Designing an antibody Fv against a core-binding domain protein

The target was a core-binding (CB) domain-containing protein from Pseudomonadota. The site spanned several helices and adjoining loops, mixing hydrophobic side chains with polar and basic ones.

Target sequence: MTKQRLLDQVRDRIRTLHYSIRTEQAYVGWIKRFILYNNKKHPKDMGKLEIEAFLTHLAVKRNVSAGTQNQALNSILFLYRQVLNKGGRGVRSP

Starting antibody Fv: VH: QVQLQQPGAELVQPGTSVRLSCKASGYDFELYDMHWVKQRPGQGLEWIGEILPLFTRKNYNEKFKTKATLTVDKSSSTAYMQLSSLTSEDSAVYYCTRGYDPNTLLDYWGQGTLVTVSA VL: DIQMTQSPASLSASVGETVTITCRASGNIDYLLAWYQQKQGKSPQLLVYNTKYLEDGVPSRFSGSESGTQYSLKINSLQPEDFGSYYCQHINNQSLTFGSGTKLELK

Here is the predicted structure of the unmutated complex.
Amino acid sequence: MTKQRLLDQVRDRIRTLHYSIRTEQAYVGWIKRFILYNNKKHPKDMGKLEIEAFLTHLAVKRNVSAGTQNQALNSILFLYRQVLNKGGRGVRSP
Amino acid sequence: QVQLQQPGAELVQPGTSVRLSCKASGYDFELYDMHWVKQRPGQGLEWIGEILPLFTRKNYNEKFKTKATLTVDKSSSTAYMQLSSLTSEDSAVYYCTRGYDPNTLLDYWGQGTLVTVSA
Amino acid sequence: DIQMTQSPASLSASVGETVTITCRASGNIDYLLAWYQQKQGKSPQLLVYNTKYLEDGVPSRFSGSESGTQYSLKINSLQPEDFGSYYCQHINNQSLTFGSGTKLELK
């Protein structure tokens, strides 16, 4: 069985949950940036410290707004909640 | 199995404070926002606020910003809401409920705690 | 802040009837609307999310829809277990807002 790429799993889950294309684009973008910021370390091997460091980087070095920081956090939490199955929900459609 | 356990009732005196508890189980407590909702008898639902345990990130309905204080104890997977300066207007059922995602779907609810502020 | 105007406040209906409950948003909420059911003496339960998608275990007689800023919950062929209160809910980045509620009572 060929392992599906992590970002494709994110897209598939977003679509299954019926989120908008705008939400999909934002979430995939933030998750990619989070992984790249952490030297392409797999998110299953990351946690609170890596998330905190990334959000601090956004706030301090990139001067992003509180609203943008919340979007980034929500995107990363979605990855852990719904794709890595840490207390995730089942399929909600059709 | 996700469960949110709340005490059934609290009888309190005006002018005092009360701390309501919500013990979570069956999921990763730190990764989900905990919301608090007020419902006076025969009335609708009012959102009080939320807390994300992972970073202790809080967000309050402006109406409740001086009334309610949200905290968590991560080691016991328990969320708390303290209500201060109690009046009869605070007599209500208070629910904790789990939320997640930017859509904030409140998918699991506690049984509610009935707070009665005695006159 | 966006206000949600829910109507009707109360509604009497018989088993087997079809009813519609509405929420009107004061501005654009981008389909981010949920519906909750609260049976007498119980906690609310999530029924519909993102305007029209049913939570797991919700019967197909429930349906959600939108037209502009008006959001509707339709219940086809009411069952005895459907009586109770219904609330819409939306969220923005700063707050979560419930509609005022609709009490659905057996005629």

All structures and changes in binding were computed, and none was checked by experiment. Numbering runs sequentially along each chain, not by an antibody scheme. Each trial was built on, and compared with, the best design so far, called the incumbent.

1. Heavy-chain K58I replaced a CDR-H2 lysine whose contacts were unknown, since the starting antibody could not be placed reliably on the target. Predicted binding improved, and the variant became the incumbent. The isoleucine made no lasting target contact, so contacts did not explain the gain. An indirect effect on loop shape was one possibility.

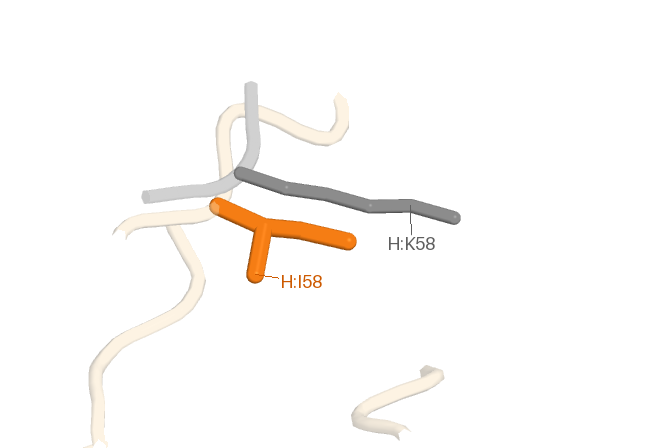
Heavy-chain K58I, with the old side chain gray and the new one orange; target residues, blue in close-ups, are too distant to appear here. These views use one predicted model apiece and draw its polar contacts as dashes; only those that persist from model to model count as bonds in the text.

2. Heavy-chain R57T/P102V/L105Y changed CDR-H2 and CDR-H3. The arginine had hydrogen-bonded to target Asn70 and rested against Leu73, the proline had sat against target Tyr19 and Tyr27, and the leucine had grazed Tyr19. Computed binding went down sharply, and the swaps were dropped. No reliable binding arrangement remained. Losing the arginine's reach may have mattered, but no swap could be blamed individually.

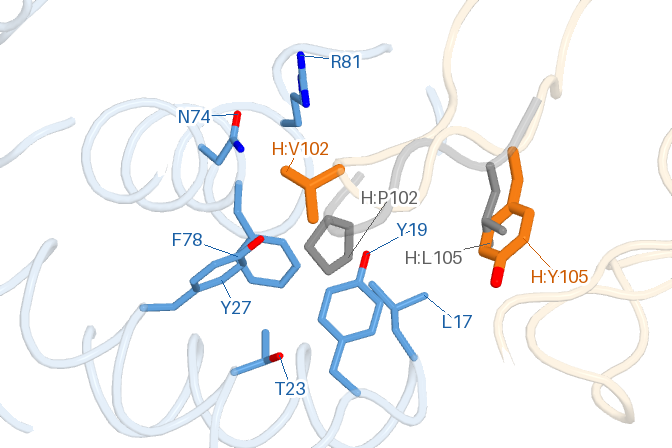
Heavy-chain P102V/L105Y, with target residues including Tyr19, Tyr27 and Phe78.

3. Heavy-chain Y32K/Y100N/L105M changed CDR-H1 and CDR-H3. Heavy-chain Tyr32 had leaned on target Arg81, heavy-chain Tyr100 had hydrogen-bonded to target Arg13 and touched Gln82, and the leucine had brushed target Tyr19. The variant was predicted to bind far worse and was discarded. It could not be placed with confidence. Removing two aromatic rings and putting lysine near a target arginine were both plausible causes.

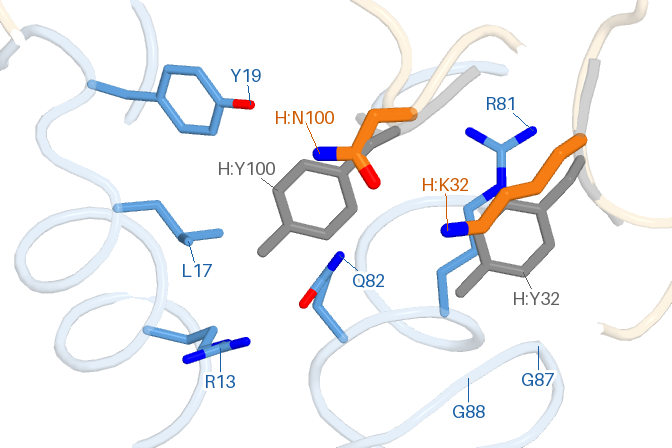
Heavy-chain Y32K/Y100N, with target Arg13, Arg81 and Gln82 among the residues drawn.

4. Heavy-chain L31W enlarged a CDR-H1 residue that had engaged target Arg81 through a backbone hydrogen bond. Computed binding went up, and the swap was kept. Tryptophan preserved that bond and lay against target Ile51, Leu77, Tyr80 and Lys86. Its broad ring probably covered a largely hydrophobic patch that leucine had left open. This apparently outweighed losing the salt bridge from heavy-chain Asp33 to target Arg81 and the contact of heavy-chain Leu52 with target Leu77.

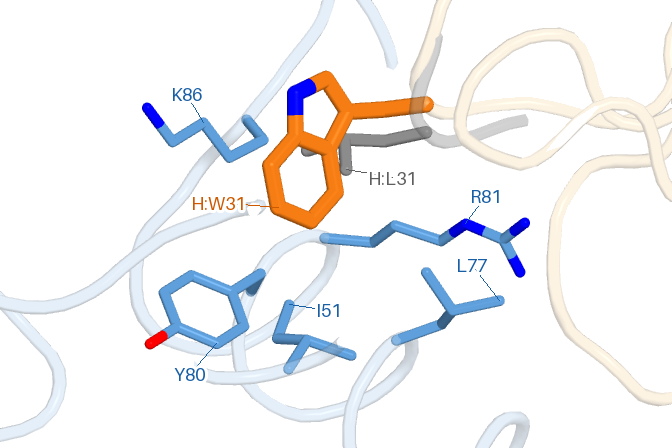
Heavy-chain L31W beside target Ile51, Leu77, Tyr80, Arg81 and Lys86.

5. Light-chain Y53N replaced a CDR-L2 tyrosine that had rested on target His18. Predicted binding was essentially unchanged, so the incumbent stayed. Asparagine still touched His18 and added a hydrogen bond to it, while light-chain Tyr49 shifted from His18 to target Leu17 and light-chain Asn50 lost its bond to the His18 backbone. The gains and losses seemed to cancel.

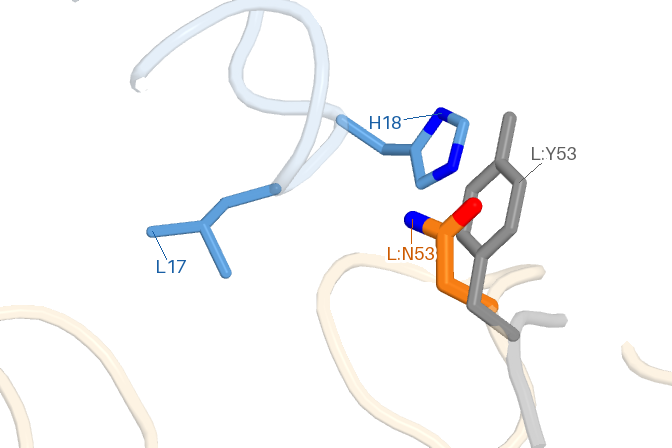
Light-chain Y53N next to target Leu17 and His18.

6. Heavy-chain W31F changed the ring that had covered target Ile51, Leu77, Tyr80 and Lys86. Predicted binding was reduced, and tryptophan stayed. Phenylalanine kept the position's other contacts but missed Lys86, and heavy-chain Arg57 came off target Leu73. New bonds elsewhere, including a restored salt bridge from heavy-chain Asp33 to target Arg81, did not compensate. The larger indole likely spanned the patch more fully.

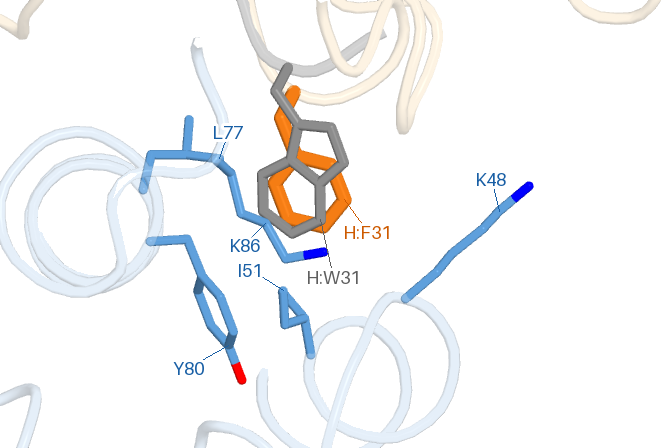
Heavy-chain W31F with target Lys48, Ile51, Leu77, Tyr80 and Lys86.

7. Heavy-chain L52I/F55Q/Y100W altered CDR-H2 and CDR-H3. The leucine had skimmed target Leu73, Leu77 and Arg81, and the phenylalanine had nestled among target Lys48, Ile51, Glu52 and Leu73. The tyrosine had hydrogen-bonded to target Gln82 and lain against it and Arg92. Computed binding fell steeply, leaving the incumbent in place. No dependable complex emerged. Trading a well-packed phenylalanine for polar glutamine was a reasonable suspect, though the other swaps could have contributed.

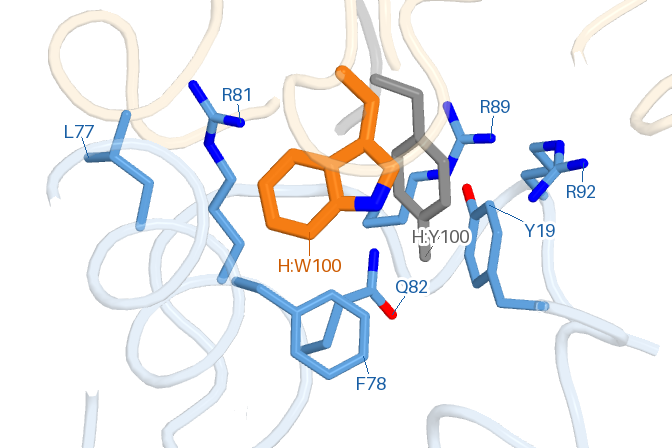
Heavy-chain Y100W, overlaid on the earlier design's pose, near target Arg81, Gln82 and Arg92.

8. Heavy-chain Y108M replaced a tyrosine at the end of CDR-H3 that had no persistent target contact. The variant was predicted to bind about as well and was not adopted. Methionine only grazed target Arg92 and Ser93. Hydrogen bonds shifted elsewhere, with light-chain Tyr31 now reaching target Ser20, but the swapped position was probably too peripheral to matter much.

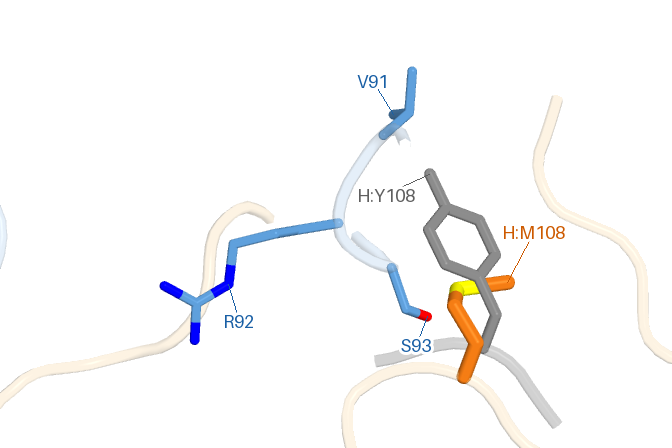
Heavy-chain Y108M near target Val91, Arg92 and Ser93.

9. Heavy-chain D28S/D101E/P102K changed residues with only glancing contacts. In CDR-H1, Asp28 had brushed target Gly87. In CDR-H3, Asp101 had brushed target Tyr19, Arg81 and Gln82, and the proline target Tyr27 and Phe78. Predicted binding improved, and all three swaps were carried forward. Serine settled against target Gly87 and lysine against Asn74. Glutamate formed a salt bridge with target Arg81, hydrogen-bonded to Gln82 and pressed against Phe78 and Gln82. Its extra methylene plausibly brought the charge within reach, although its share of the gain was not isolated.

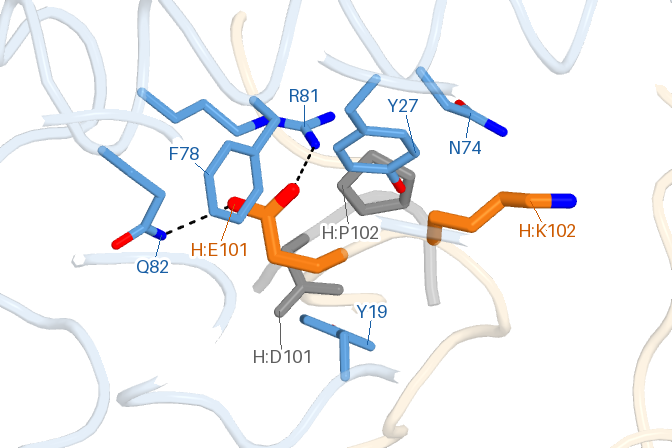
Heavy-chain D101E/P102K, with target residues including Asn74, Phe78, Arg81 and Gln82.

10. Heavy-chain N103E put a charge on a CDR-H3 position that had made no consistent target contact. Computed binding went down, and asparagine was retained. Glutamate touched target Tyr19 but gained no salt bridge, and light-chain Asn50 lost its hydrogen bond to the target Leu17 backbone. Drawing an unpaired charge partly out of water may have cost more than the contact returned.

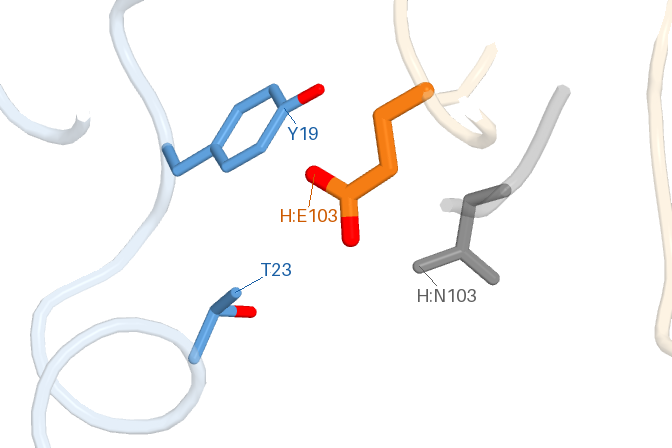
Heavy-chain N103E beside target Tyr19 and Thr23.

11. Heavy-chain Y100E replaced the CDR-H3 tyrosine that had hydrogen-bonded to target Gln82 and lain against Arg92. This variant was predicted to bind worse and was set aside. Glutamate kept the Gln82 bond and formed a salt bridge with target Arg89, but left Arg92. Heavy-chain Glu101 also lost its salt bridge to target Arg81. The new charge pair apparently could not repay those losses.

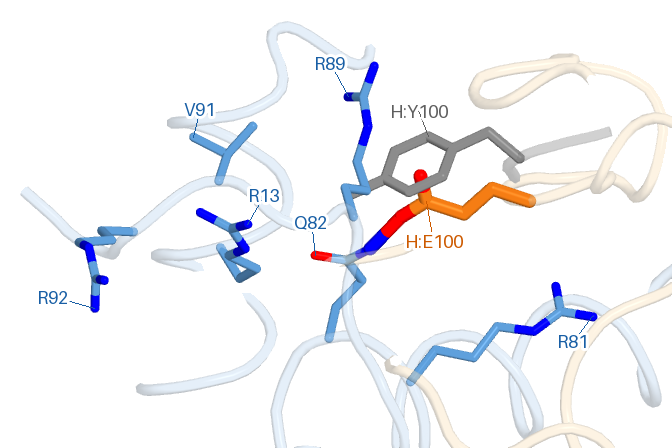
Heavy-chain Y100E, with target residues including Arg81, Gln82, Arg89 and Arg92.

12. Heavy-chain Y100H put a smaller ring in place of the same tyrosine, between target Gln82 and Arg92. Predicted binding was reduced, so tyrosine stayed. Histidine held the Gln82 bond but not the Arg92 contact, and light-chain Asn93 lost its backbone bond to target Asn70. Together with trial 11, this suggested that bonding to Gln82 was not enough and that tyrosine's packing mattered too.

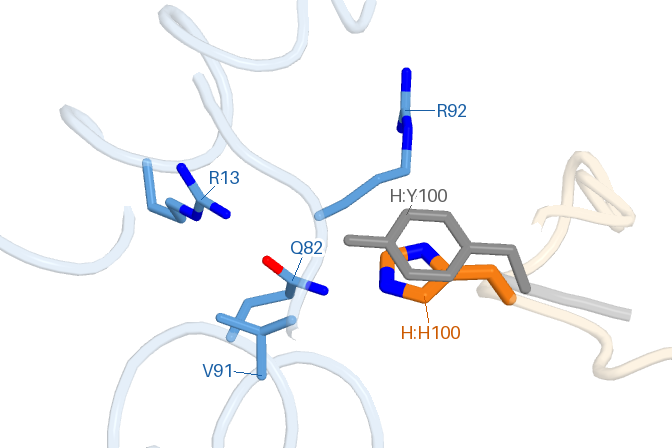
Heavy-chain Y100H with target Arg13, Gln82, Val91 and Arg92.

13. Heavy-chain D33W replaced a CDR-H1 aspartate that by now only skimmed target Arg81. Computed binding went up, making this the incumbent. Tryptophan lay against target Leu73 and hydrogen-bonded to Asn74, which heavy-chain Lys102 let go. Heavy-chain Trp31, Leu52 and Asn59 gained contacts with target Arg81, Leu73 and Asn70, respectively. The indole probably suited this spot by offering both a nonpolar face and a hydrogen-bond donor.

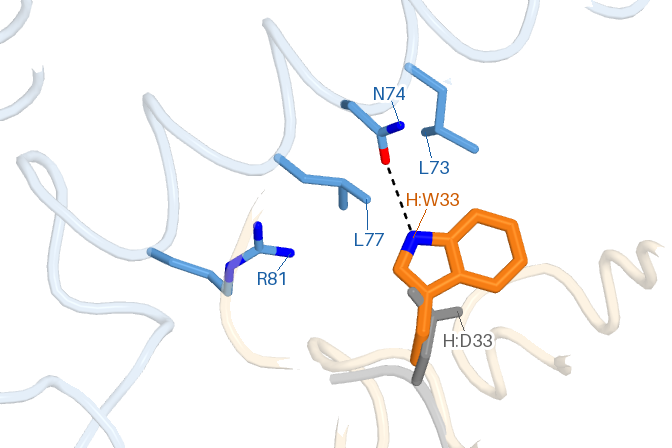
Heavy-chain D33W beside target Leu73, Asn74, Leu77 and Arg81.

14. Heavy-chain R57Y/Y100W came with light-chain N93G in CDR-L3. The arginine had hydrogen-bonded to target Gln69 and Asn70, the tyrosine had engaged target Gln82, Val91 and Arg92, and the asparagine had met target Asn70 and Gln71. Predicted binding was reduced, and none was kept. The new tyrosine touched target Leu55 and Leu73, tryptophan spread across target Leu17, Tyr19, Gln82 and Arg92, and glycine made no stable contact. Lost hydrogen bonds around target Asn70 and Gln82 may have outweighed the added packing.

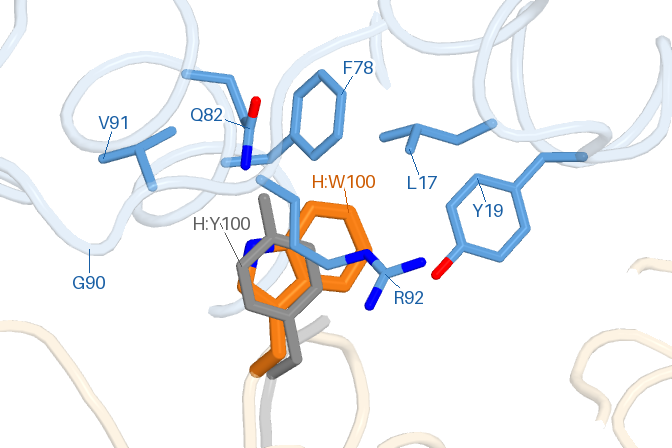
Heavy-chain Y100W, with target residues including Leu17, Tyr19, Gln82 and Arg92.

15. Heavy-chain S28G/W31S/T104S altered CDR-H1 and CDR-H3. The serine had bonded to the target Lys86 backbone, the tryptophan had covered target Ile51, Leu77, Tyr80, Arg81 and Lys86, and the threonine had grazed target Tyr19. Computed binding dropped a long way, and the incumbent stood. Heavy-chain Ser31 held only target Arg81, while the other new residues made little or no contact. Uncovering the hydrophobic patch was the likeliest cause given trials 4 and 6, though it was not tested alone here.

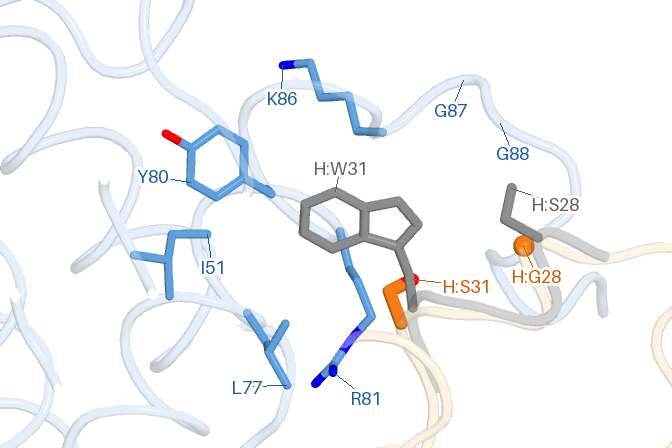
Heavy-chain S28G/W31S, with target residues including Ile51, Leu77, Tyr80 and Lys86.

16. Heavy-chain Y32F removed the hydroxyl from a CDR-H1 tyrosine that had touched target Arg81, Gly87 and Gly90 and hydrogen-bonded to the backbone of Gly87, Gly90 and Val91. Predicted binding stayed about level, and tyrosine was retained. Phenylalanine lost those bonds but still lay against Arg81 and Gly87. The bonds perhaps offered little net benefit, since water could also satisfy an exposed loop backbone.

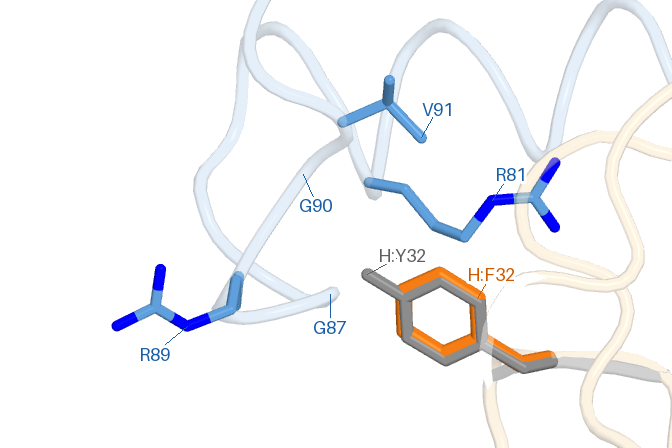
Heavy-chain Y32F near target Arg81, Gly87, Arg89, Gly90 and Val91.

17. Heavy-chain G26M/L105E came with light-chain L32V. The CDR-H1 glycine had brushed target Arg89 and Gly90, the CDR-H3 leucine had grazed target Tyr19, and the CDR-L1 leucine had rested against that same tyrosine. Computed binding hardly moved, so the incumbent remained. Methionine touched target Arg89, and glutamate hydrogen-bonded to Tyr19 and formed a salt bridge with target Arg92. Valine fell short of Tyr19, and light-chain contacts with target Leu17, His18 and Ser20 were also lost, possibly offsetting the heavy-chain gains.

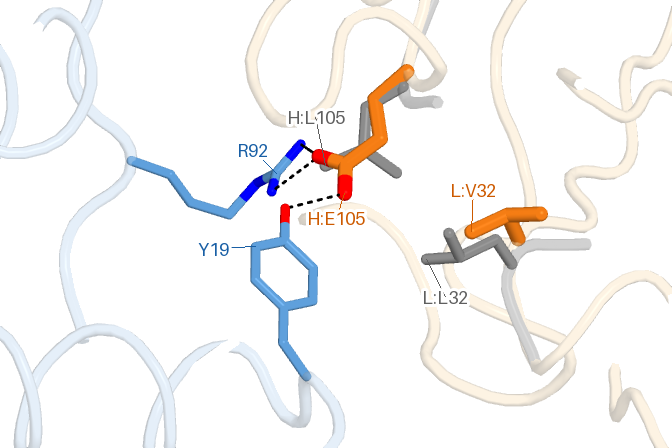
Heavy-chain L105E and light-chain L32V with target Tyr19 and Arg92.

The best design overall came from trial 13 and carried heavy-chain D28S/L31W/D33W/K58I/D101E/P102K with the original light chain. It was predicted to bind far better than the start, with a confidently modelled interface.

Final sequence: VH: QVQLQQPGAELVQPGTSVRLSCKASGYSFEWYWMHWVKQRPGQGLEWIGEILPLFTRINYNEKFKTKATLTVDKSSSTAYMQLSSLTSEDSAVYYCTRGYEKNTLLDYWGQGTLVTVSA VL: DIQMTQSPASLSASVGETVTITCRASGNIDYLLAWYQQKQGKSPQLLVYNTKYLEDGVPSRFSGSESGTQYSLKINSLQPEDFGSYYCQHINNQSLTFGSGTKLELK

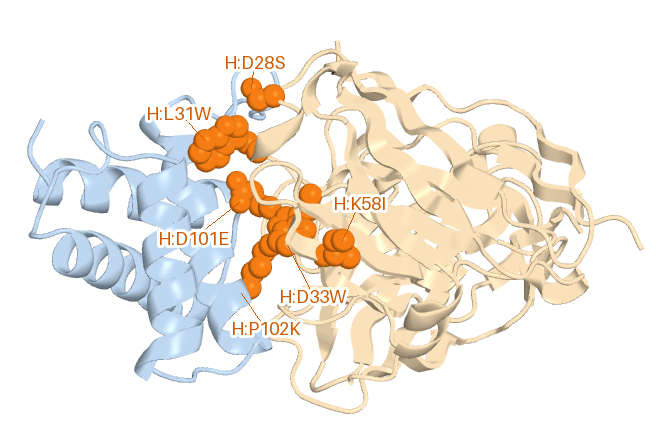
The whole final complex, with the target pale blue, the antibody pale orange and side chains that differ from the start as orange spheres.

Against this target, the predictions favored large aromatics on the hydrophobic helical surface. Heavy-chain Trp31 covered target Ile51, Leu77 and Tyr80 and reached Lys86, while heavy-chain Trp33 met target Leu73 and Asn74. Single swaps supported both, as well as isoleucine over lysine at heavy-chain position 58. Heavy-chain Leu52 and Phe55 extended the nonpolar contact but were only changed in combination. At heavy-chain position 100, tyrosine against target Gln82 and Arg92 was preferred, whereas heavy-chain position 32 accepted tyrosine or phenylalanine.

Around that core, the favored design placed polar groups within reach of specific partners: heavy-chain Glu101 at target Arg81 and Gln82, and heavy-chain Arg57 at target Gln69 and Asn70. Neither was tested alone. The light chain added contacts along target Leu17 to Arg22.

The predictions argued against shrinking heavy-chain Trp31, replacing heavy-chain Tyr100, or changing several well-engaged residues at once. They also gave no support to adding acids simply because the site was rich in arginine: glutamate reduced computed binding at heavy-chain position 103, where it found no charged partner, and at position 100, where it replaced a packed ring.